A binder for this site has to cover exposed tryptophans and aliphatic side chains on a surface built mostly of strands, while satisfying the hydroxyls and backbone groups between them. The target is a CBM2 domain-containing protein from Lachnospiraceae. All structures and binding outcomes here are a model's predictions about the interface, not measurements.

Target sequence: MKPSVAPSVAPSVAPSVAPSAEPSVAPVSGVTCKYKVVSDWGSSFQGEIVVTNNSGKTLNGWTLTCDYNCQITSLWNALFVGQTGTKVTVKNPSWDANLADGQSVTISFIASGTDKSAPTNMIVK

Starting minibinder, 86 residues: GEEEKYPYEENLSPKNRRIVKRVAEKYGVDYQELLMMGPPSLSNPYYHILPHYIQRYRKQGLSAKEAHKKAAKTIKDEYGITPDSN

This is the structural model for those sequences.
Amino acid sequence: MKPSVAPSVAPSVAPSVAPSAEPSVAPVSGVTCKYKVVSDWGSSFQGEIVVTNNSGKTLNGWTLTCDYNCQITSLWNALFVGQTGTKVTVKNPSWDANLADGQSVTISFIASGTDKSAPTNMIVK
Amino acid sequence: GEEEKYPYEENLSPKNRRIVKRVAEKYGVDYQELLMMGPPSLSNPYYHILPHYIQRYRKQGLSAKEAHKKAAKTIKDEYGITPDSN
Repeated sequence: MKPSVAPSVAPSVAPSVAPSAEPSVAPVSGVTCKYKVVSDWGSSFQGEIVVTNNSGKTLNGWTLTCDYNCQITSLWNALFVGQTGTKVTVKNPSWDANLADGQSVTISFIASGTDKSAPTNMIVK
Repeated sequence: GEEEKYPYEENLSPKNRRIVKRVAEKYGVDYQELLMMGPPSLSNPYYHILPHYIQRYRKQGLSAKEAHKKAAKTIKDEYGITPDSN
């Protein structure tokens, strides 16, 4: 990718290898996520994210990512891949990988702390 | 890829893994699924088994708040662990 394209931009030391290929799956259009708090225990609480598939097709496996301010300490009805800082990753449970058009799954979890703000950037792929 | 095998076990000592395995055996629940109910970074098995007990008490008709409280007490009474475990 060299200089045959001599842009006016000085080449900086970029982290040259941003994940270069785009092997990742694009977000699925028509999938919505709705957050609510189910129960408050003071220093922790139970929340839910309801994922509803209105994409017109069956999802054969899905992954939800979002930014969430509280630490998730337990999660069920889906698999907790992990949380790094605020970035949360959750995937379909092993026993129910398919989410048909018009169907929902309710991801339940326990969060530490008191910040009830909804997750942001909720994306299903 | 993320072809990681479930690193959730990596931070549990052998003793703590046995607690999760005992819960799996006792209730006929998949061990790997219990592991994935807790965060992979923690060494305390409390967080891996807590959702199972919450769900059991919810099915018995307890509110979400009471199910959590009773689950915590059951885990402490049966396994001697609490969320305070380091």

In the starting design, binder helix 2 sets Glu33 against target Ser94 and Trp95, Met36 against Leu79, and the Met37 backbone against that of Leu75. Helix 3 covers target Thr73, Ser74, Trp76 and Ile110, and His68 of helix 4 meets target Trp41. Each mutant is made from and compared with the reference, the best design so far.

The first mutant combines G38M, L50N and Q55L, and is predicted to diminish binding sharply. In the reference, binder loop residue Gly38 grazes target Thr73 and Phe80, while Leu50 and Gln55 rest on target Ile110 and Trp76. The mutant cannot be placed reliably. Crowding at 38 or lost hydrophobic cover at 50 could be responsible.

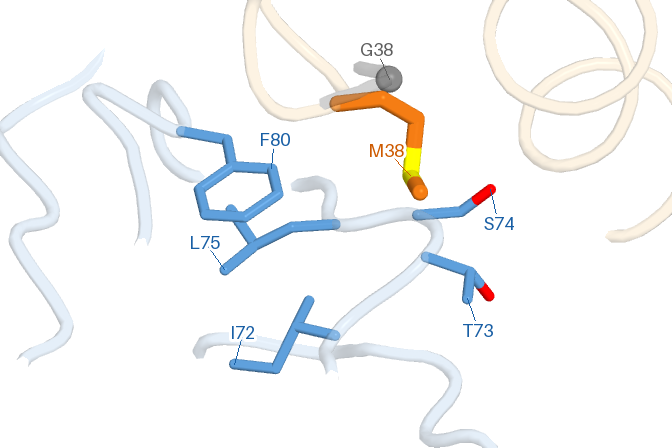
G38M overlaid on the reference pose near target Thr73, Ser74 and Phe80, with the old side chain gray, the new one orange and target residues blue. The close-ups each come from a single predicted structure, whose polar contacts are dashed; the description keeps to bonds found in a majority of the models.

P40S is expected to leave affinity about the same. Neither proline nor serine keeps a steady target contact from this binder loop, which may explain the tolerance. Pro40 stays.

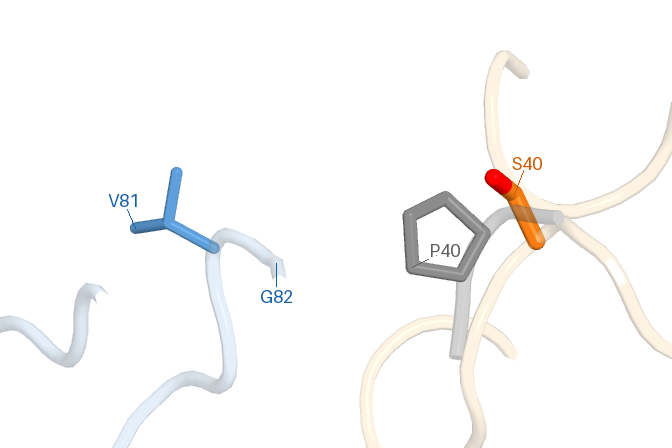
P40S with target Val81 and Gly82.

Q55E is predicted to boost binding, and this mutant becomes the reference. The helix 3 glutamine lies against target Trp76, whereas the similarly sized glutamate only brushes it. The new negative charge may matter, but the contacts do not explain the gain.

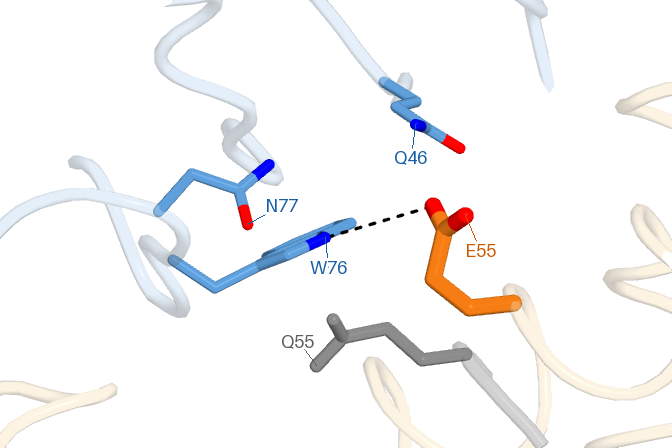
Q55E with target Gln46, Trp76 and Asn77.

Together, E33M, M37F and Y47M are expected to reduce affinity. Binder Met33 still touches target Trp95 but lacks the glutamate's hydrogen bonds to Ser94 and Trp95. Binder positions 37 and 47 keep their backbone bonds, although Met47 leans on target Ser74 instead of Thr73. Binder Tyr8 also loses its bond to target Val81, and Pro39 its contact with target Thr73. The cost may be spread across these losses.

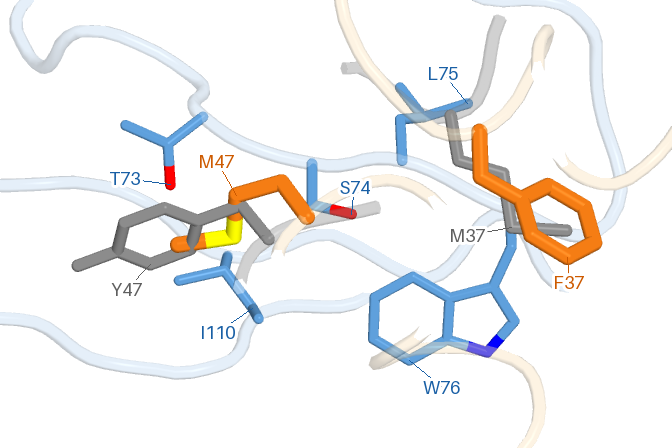
M37F and Y47M with target Thr73, Ser74, Leu75 and Trp76.

Diminished binding is also predicted for Y47T, L50Y and E55P, all in helix 3. Thr47 keeps the backbone bond to target Ser74 but leaves Thr73, Tyr50 gives up target Ile110, and Pro55 settles on target Trp76. The pose shifts, adding contacts for binder Glu33 while separating Met37 from target Trp76 and His68 from target Trp41. Lost packing and a proline-strained helix are both plausible causes.

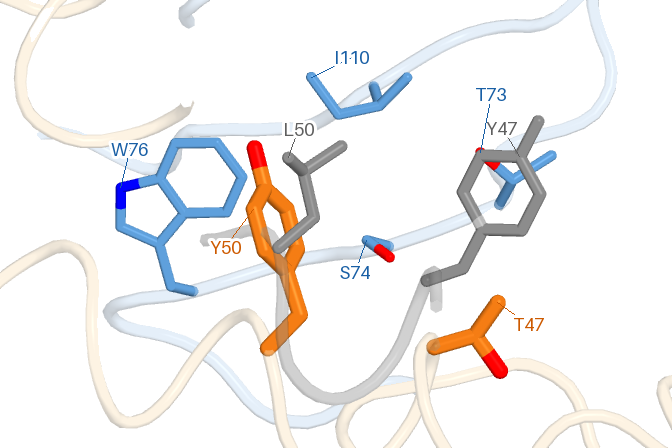
Y47T and L50Y with target Thr73, Ser74, Trp76 and Ile110.

With I54Y, predicted binding hardly changes. Binder Ile54, in helix 3, only skims target Trp41, Gln46 and Ile110. Tyrosine presses against target Trp41, Gln46 and Trp76 and hydrogen-bonds to Gln46, while binder Tyr8 trades its bond to target Val81 for packing on Phe80. A fuller set of contacts need not make a better design, and Ile54 stays.

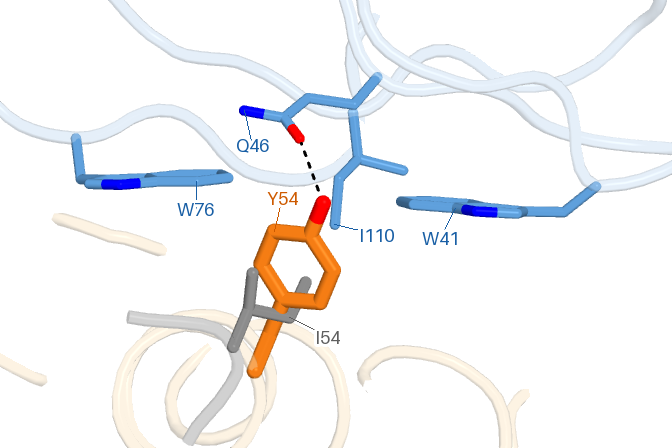
I54Y with target Trp41, Gln46, Trp76 and Ile110.

The single replacement H68V is expected to reduce affinity greatly. Binder His68 lies against target Trp41, and with valine no dependable pose emerges. A short, branched side chain probably cannot stand in for a flat ring against the indole, and valine also suits helices less well.

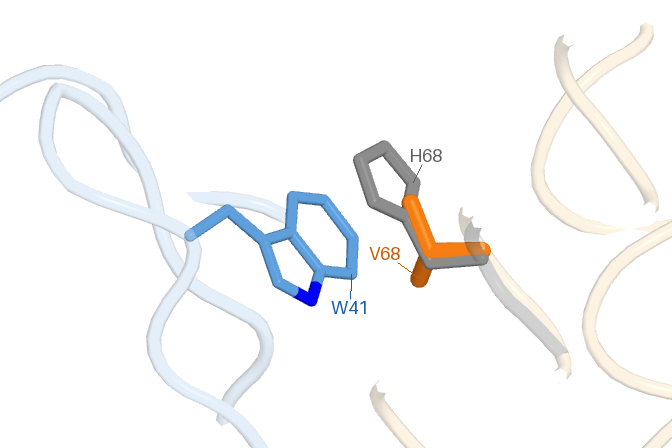
H68V overlaid on the reference pose beside target Trp41.

R58L is predicted to diminish binding severely. Binder Arg58, in helix 3, makes only glancing contact with target Val38, yet the leucine mutant has no reliable placement. So slight a contact does not explain the loss, and a role in charge balance or the binder's own fold is conjecture.

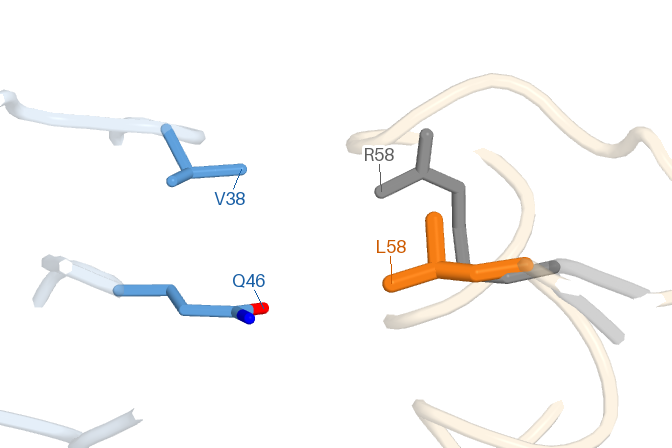
R58L overlaid on the reference pose near target Val38 and Gln46.

A large reduction in affinity is expected from M36E, P51G and H68Y. In the reference, these binder positions cover target Leu79, the Ser74 and Trp76 pair, and Trp41, respectively. The mutant's pose is uncertain. A carboxylate beside leucine or a gap left by glycine could each be costly.

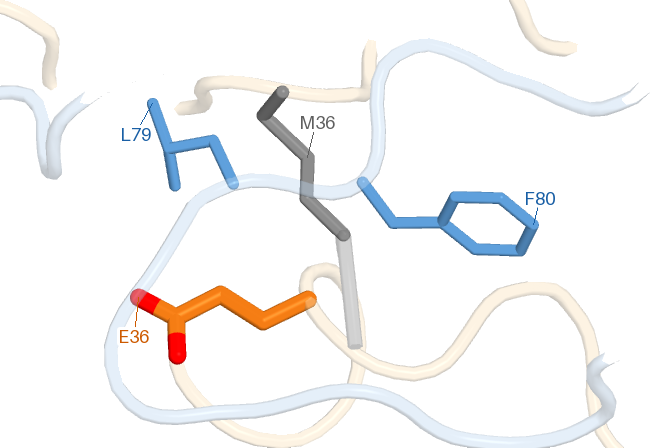
M36E overlaid on the reference pose near target Leu79 and Phe80.

Combining M37V, L50N and E55H is predicted to diminish binding markedly. Binder Met37 pairs its backbone with target Leu75 and lies on Trp76, Leu50 covers target Ile110, and Glu55 brushes target Trp76. The mutant finds no convincing pose. L50N has now appeared in two large losses, which casts suspicion on it without isolating it.

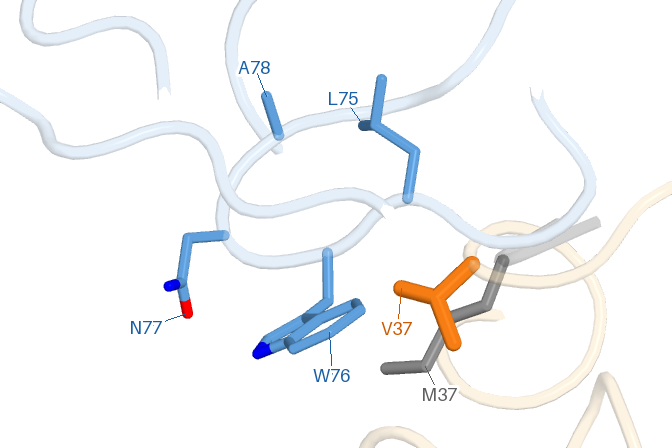
M37V overlaid on the reference pose near target Leu75, Trp76 and Asn77.

The mutant carrying Y8R, M37K and H68R is expected to reduce affinity steeply. It replaces the binder loop tyrosine that bonds to the backbone of target Phe80 and Val81, along with the residues resting on target Trp76 and Trp41. Its own contacts cannot be assigned, but added positive charges may be poorly accommodated on these largely nonpolar patches.

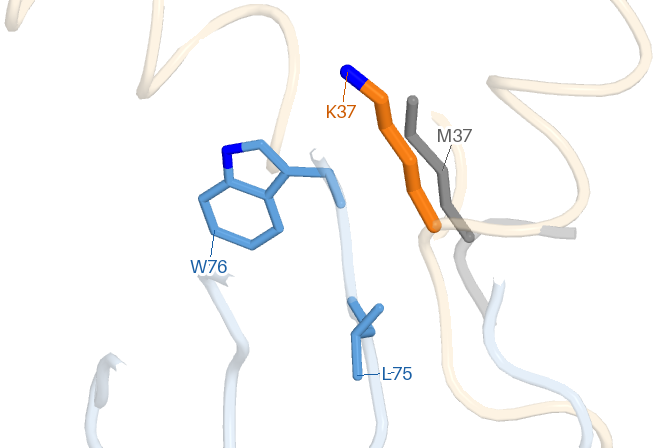
M37K overlaid on the reference pose near target Leu75 and Trp76.

Y8I, P39D and P51A are likewise predicted to diminish binding greatly. Isoleucine lacks the hydroxyl of binder Tyr8, aspartate brings charge where Pro39 meets target Thr73 and Phe80, and alanine offers less surface than Pro51 to target Ser74 and Trp76. No trustworthy pose results, and any of the three could contribute.

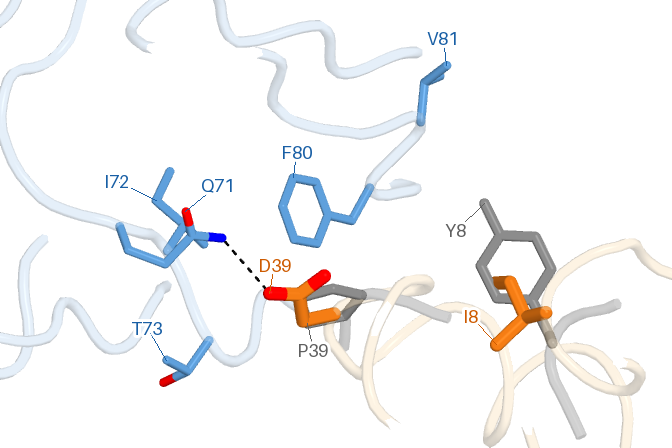
P39D and Y8I with target Thr73, Phe80 and Val81.

On its own, H68Y leaves expected affinity essentially unchanged and is not kept. Tyrosine rests on target Trp41 as histidine does. Set beside the valine result, this suggests that the position needs a ring. It also points to M36E, P51G or both as the trouble in the earlier mutant containing H68Y.

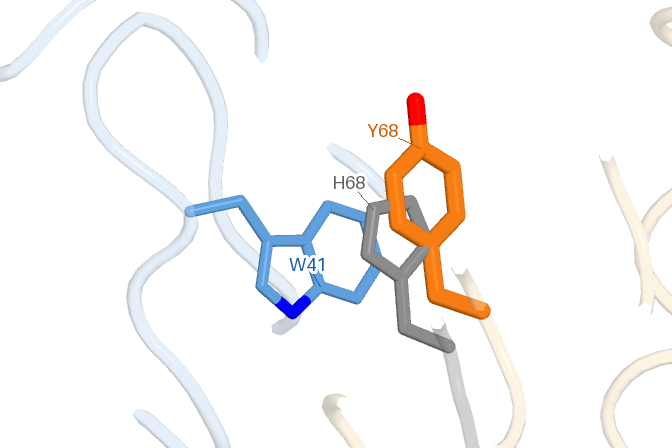
H68Y with target Trp41.

M37L is predicted to be about neutral for binding, so Met37 stays. Leucine keeps the backbone bond to target Leu75 but loses Trp76. Meanwhile, target Phe80 gains a backbone bond from binder Met36 and packing from binder Pro40, which may compensate.

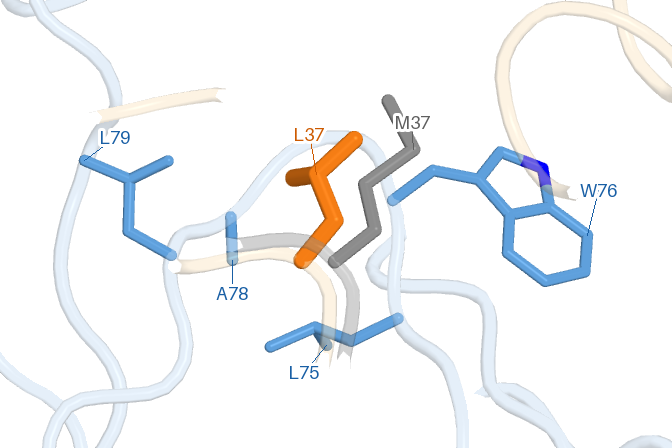
M37L with target Leu75, Trp76 and Leu79.

Y8G, P39S and P83E, all in binder loops, are expected to enhance affinity greatly, and all join Q55E in the reference. Gly8 gives up the tyrosine's bonds to target Phe80 and Val81, and binder position 83 has no steady contact before or after. Binder Ser39 loses the proline's contact with target Phe80 but stays on Thr73 and adds a backbone-to-backbone hydrogen bond with it. Binder Pro40, Leu42 and Glu55 gain packing on target Phe80, Thr73 and Trp76, respectively. Replacing proline frees an amide NH and loosens the backbone, which may let the loop seat better, though no mutant isolates P39S.

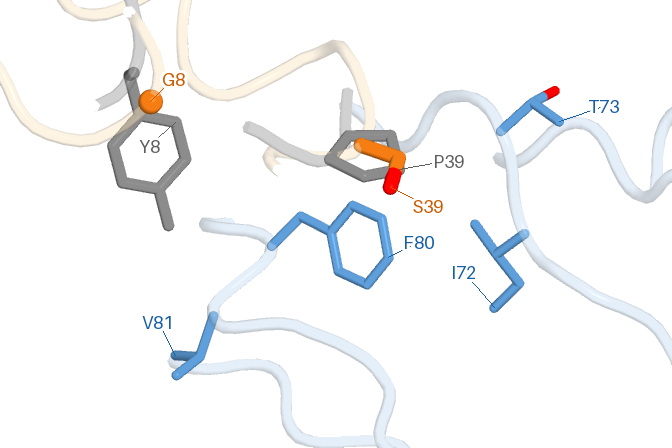
P39S and Y8G with target Ile72, Thr73, Phe80 and Val81.

Against this reference, S39Q, P51E and K65L are predicted to diminish binding drastically. Binder Ser39 pairs with target Thr73, Pro51 fits against target Ser74 and Trp76, and Lys65 of helix 4 bonds through its backbone to the target's own Ser39. The mutant has no credible pose. A larger, charged residue against the tryptophan is one possible cause.

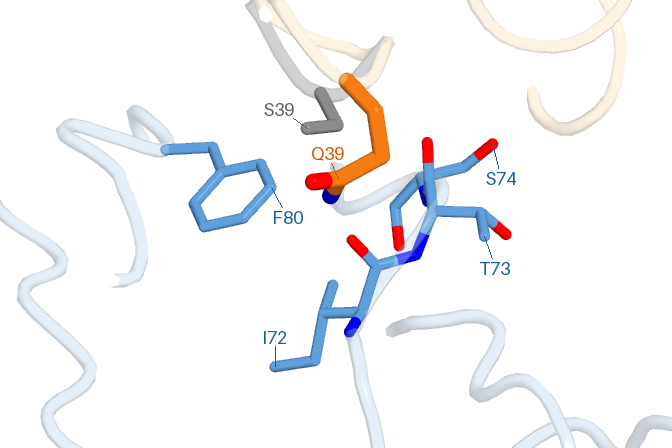
S39Q overlaid on the reference pose near target Ile72, Thr73, Ser74 and Phe80.

Repeated in this background, H68Y again makes little difference to predicted binding and is not adopted. The contact with target Trp41 persists, and binder Ser39 picks up target Phe80. Either ring appears to serve.

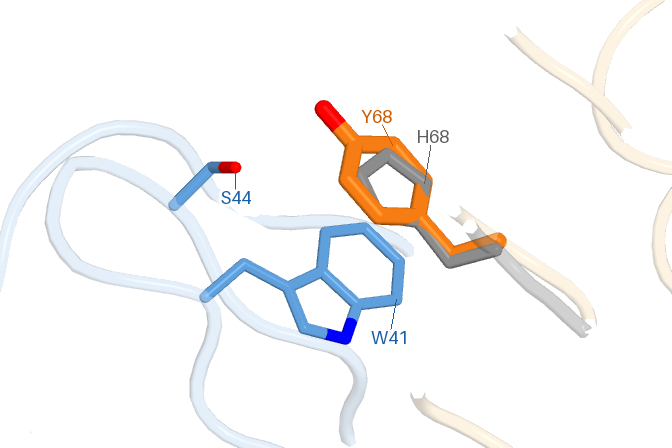
H68Y with target Trp41 and Ser44.

The best design overall carries Y8G, P39S, Q55E and P83E, which together are expected to enhance affinity greatly over the start, and its interface is modelled with confidence.

Final sequence: GEEEKYPGEENLSPKNRRIVKRVAEKYGVDYQELLMMGSPSLSNPYYHILPHYIERYRKQGLSAKEAHKKAAKTIKDEYGITEDSN

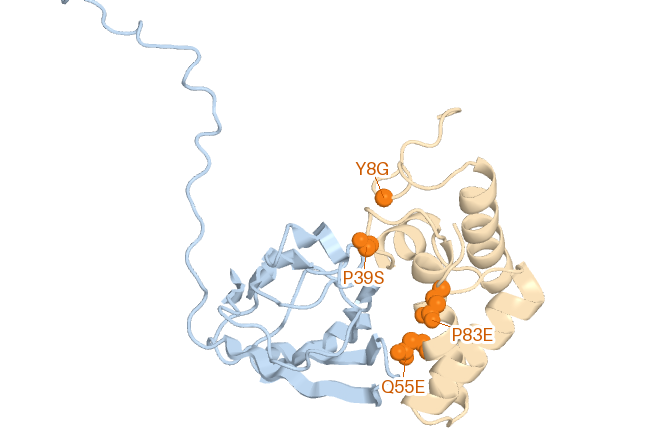
The final complex, with the target pale blue, the binder pale orange and side chains that differ from the start as orange spheres.

The predictions favor a binder that combines backbone hydrogen bonding with cover for the exposed tryptophans. Binder positions 39, 47 and 37 bond through their backbones to target Thr73, Ser74 and Leu75, with serine at 39 and tyrosine at 47 in the best design, and either methionine or leucine serving at 37. Target Trp41 appears to want a ring at binder position 68, histidine or tyrosine. Target Trp76 is surrounded by binder Met37, Pro51, Ile54 and Glu55. Tyrosine is tolerated at 54, and glutamate, which hydrogen-bonds to that tryptophan in the final model, is preferred over glutamine at 55. Binder Glu33 covers target Trp95, while nonpolar Met36, Pro40 and Leu50 meet target Leu79, Phe80 and Ile110. The bonds from binder Tyr8 are dispensable, at least alongside the other loop replacements.

The clearest things to avoid in the binder are valine at 68 and leucine in place of Arg58. Less certainly, because the evidence comes from combined replacements, the predictions disfavor charge at 36 or 37 and the replacement of Leu50 or Pro51.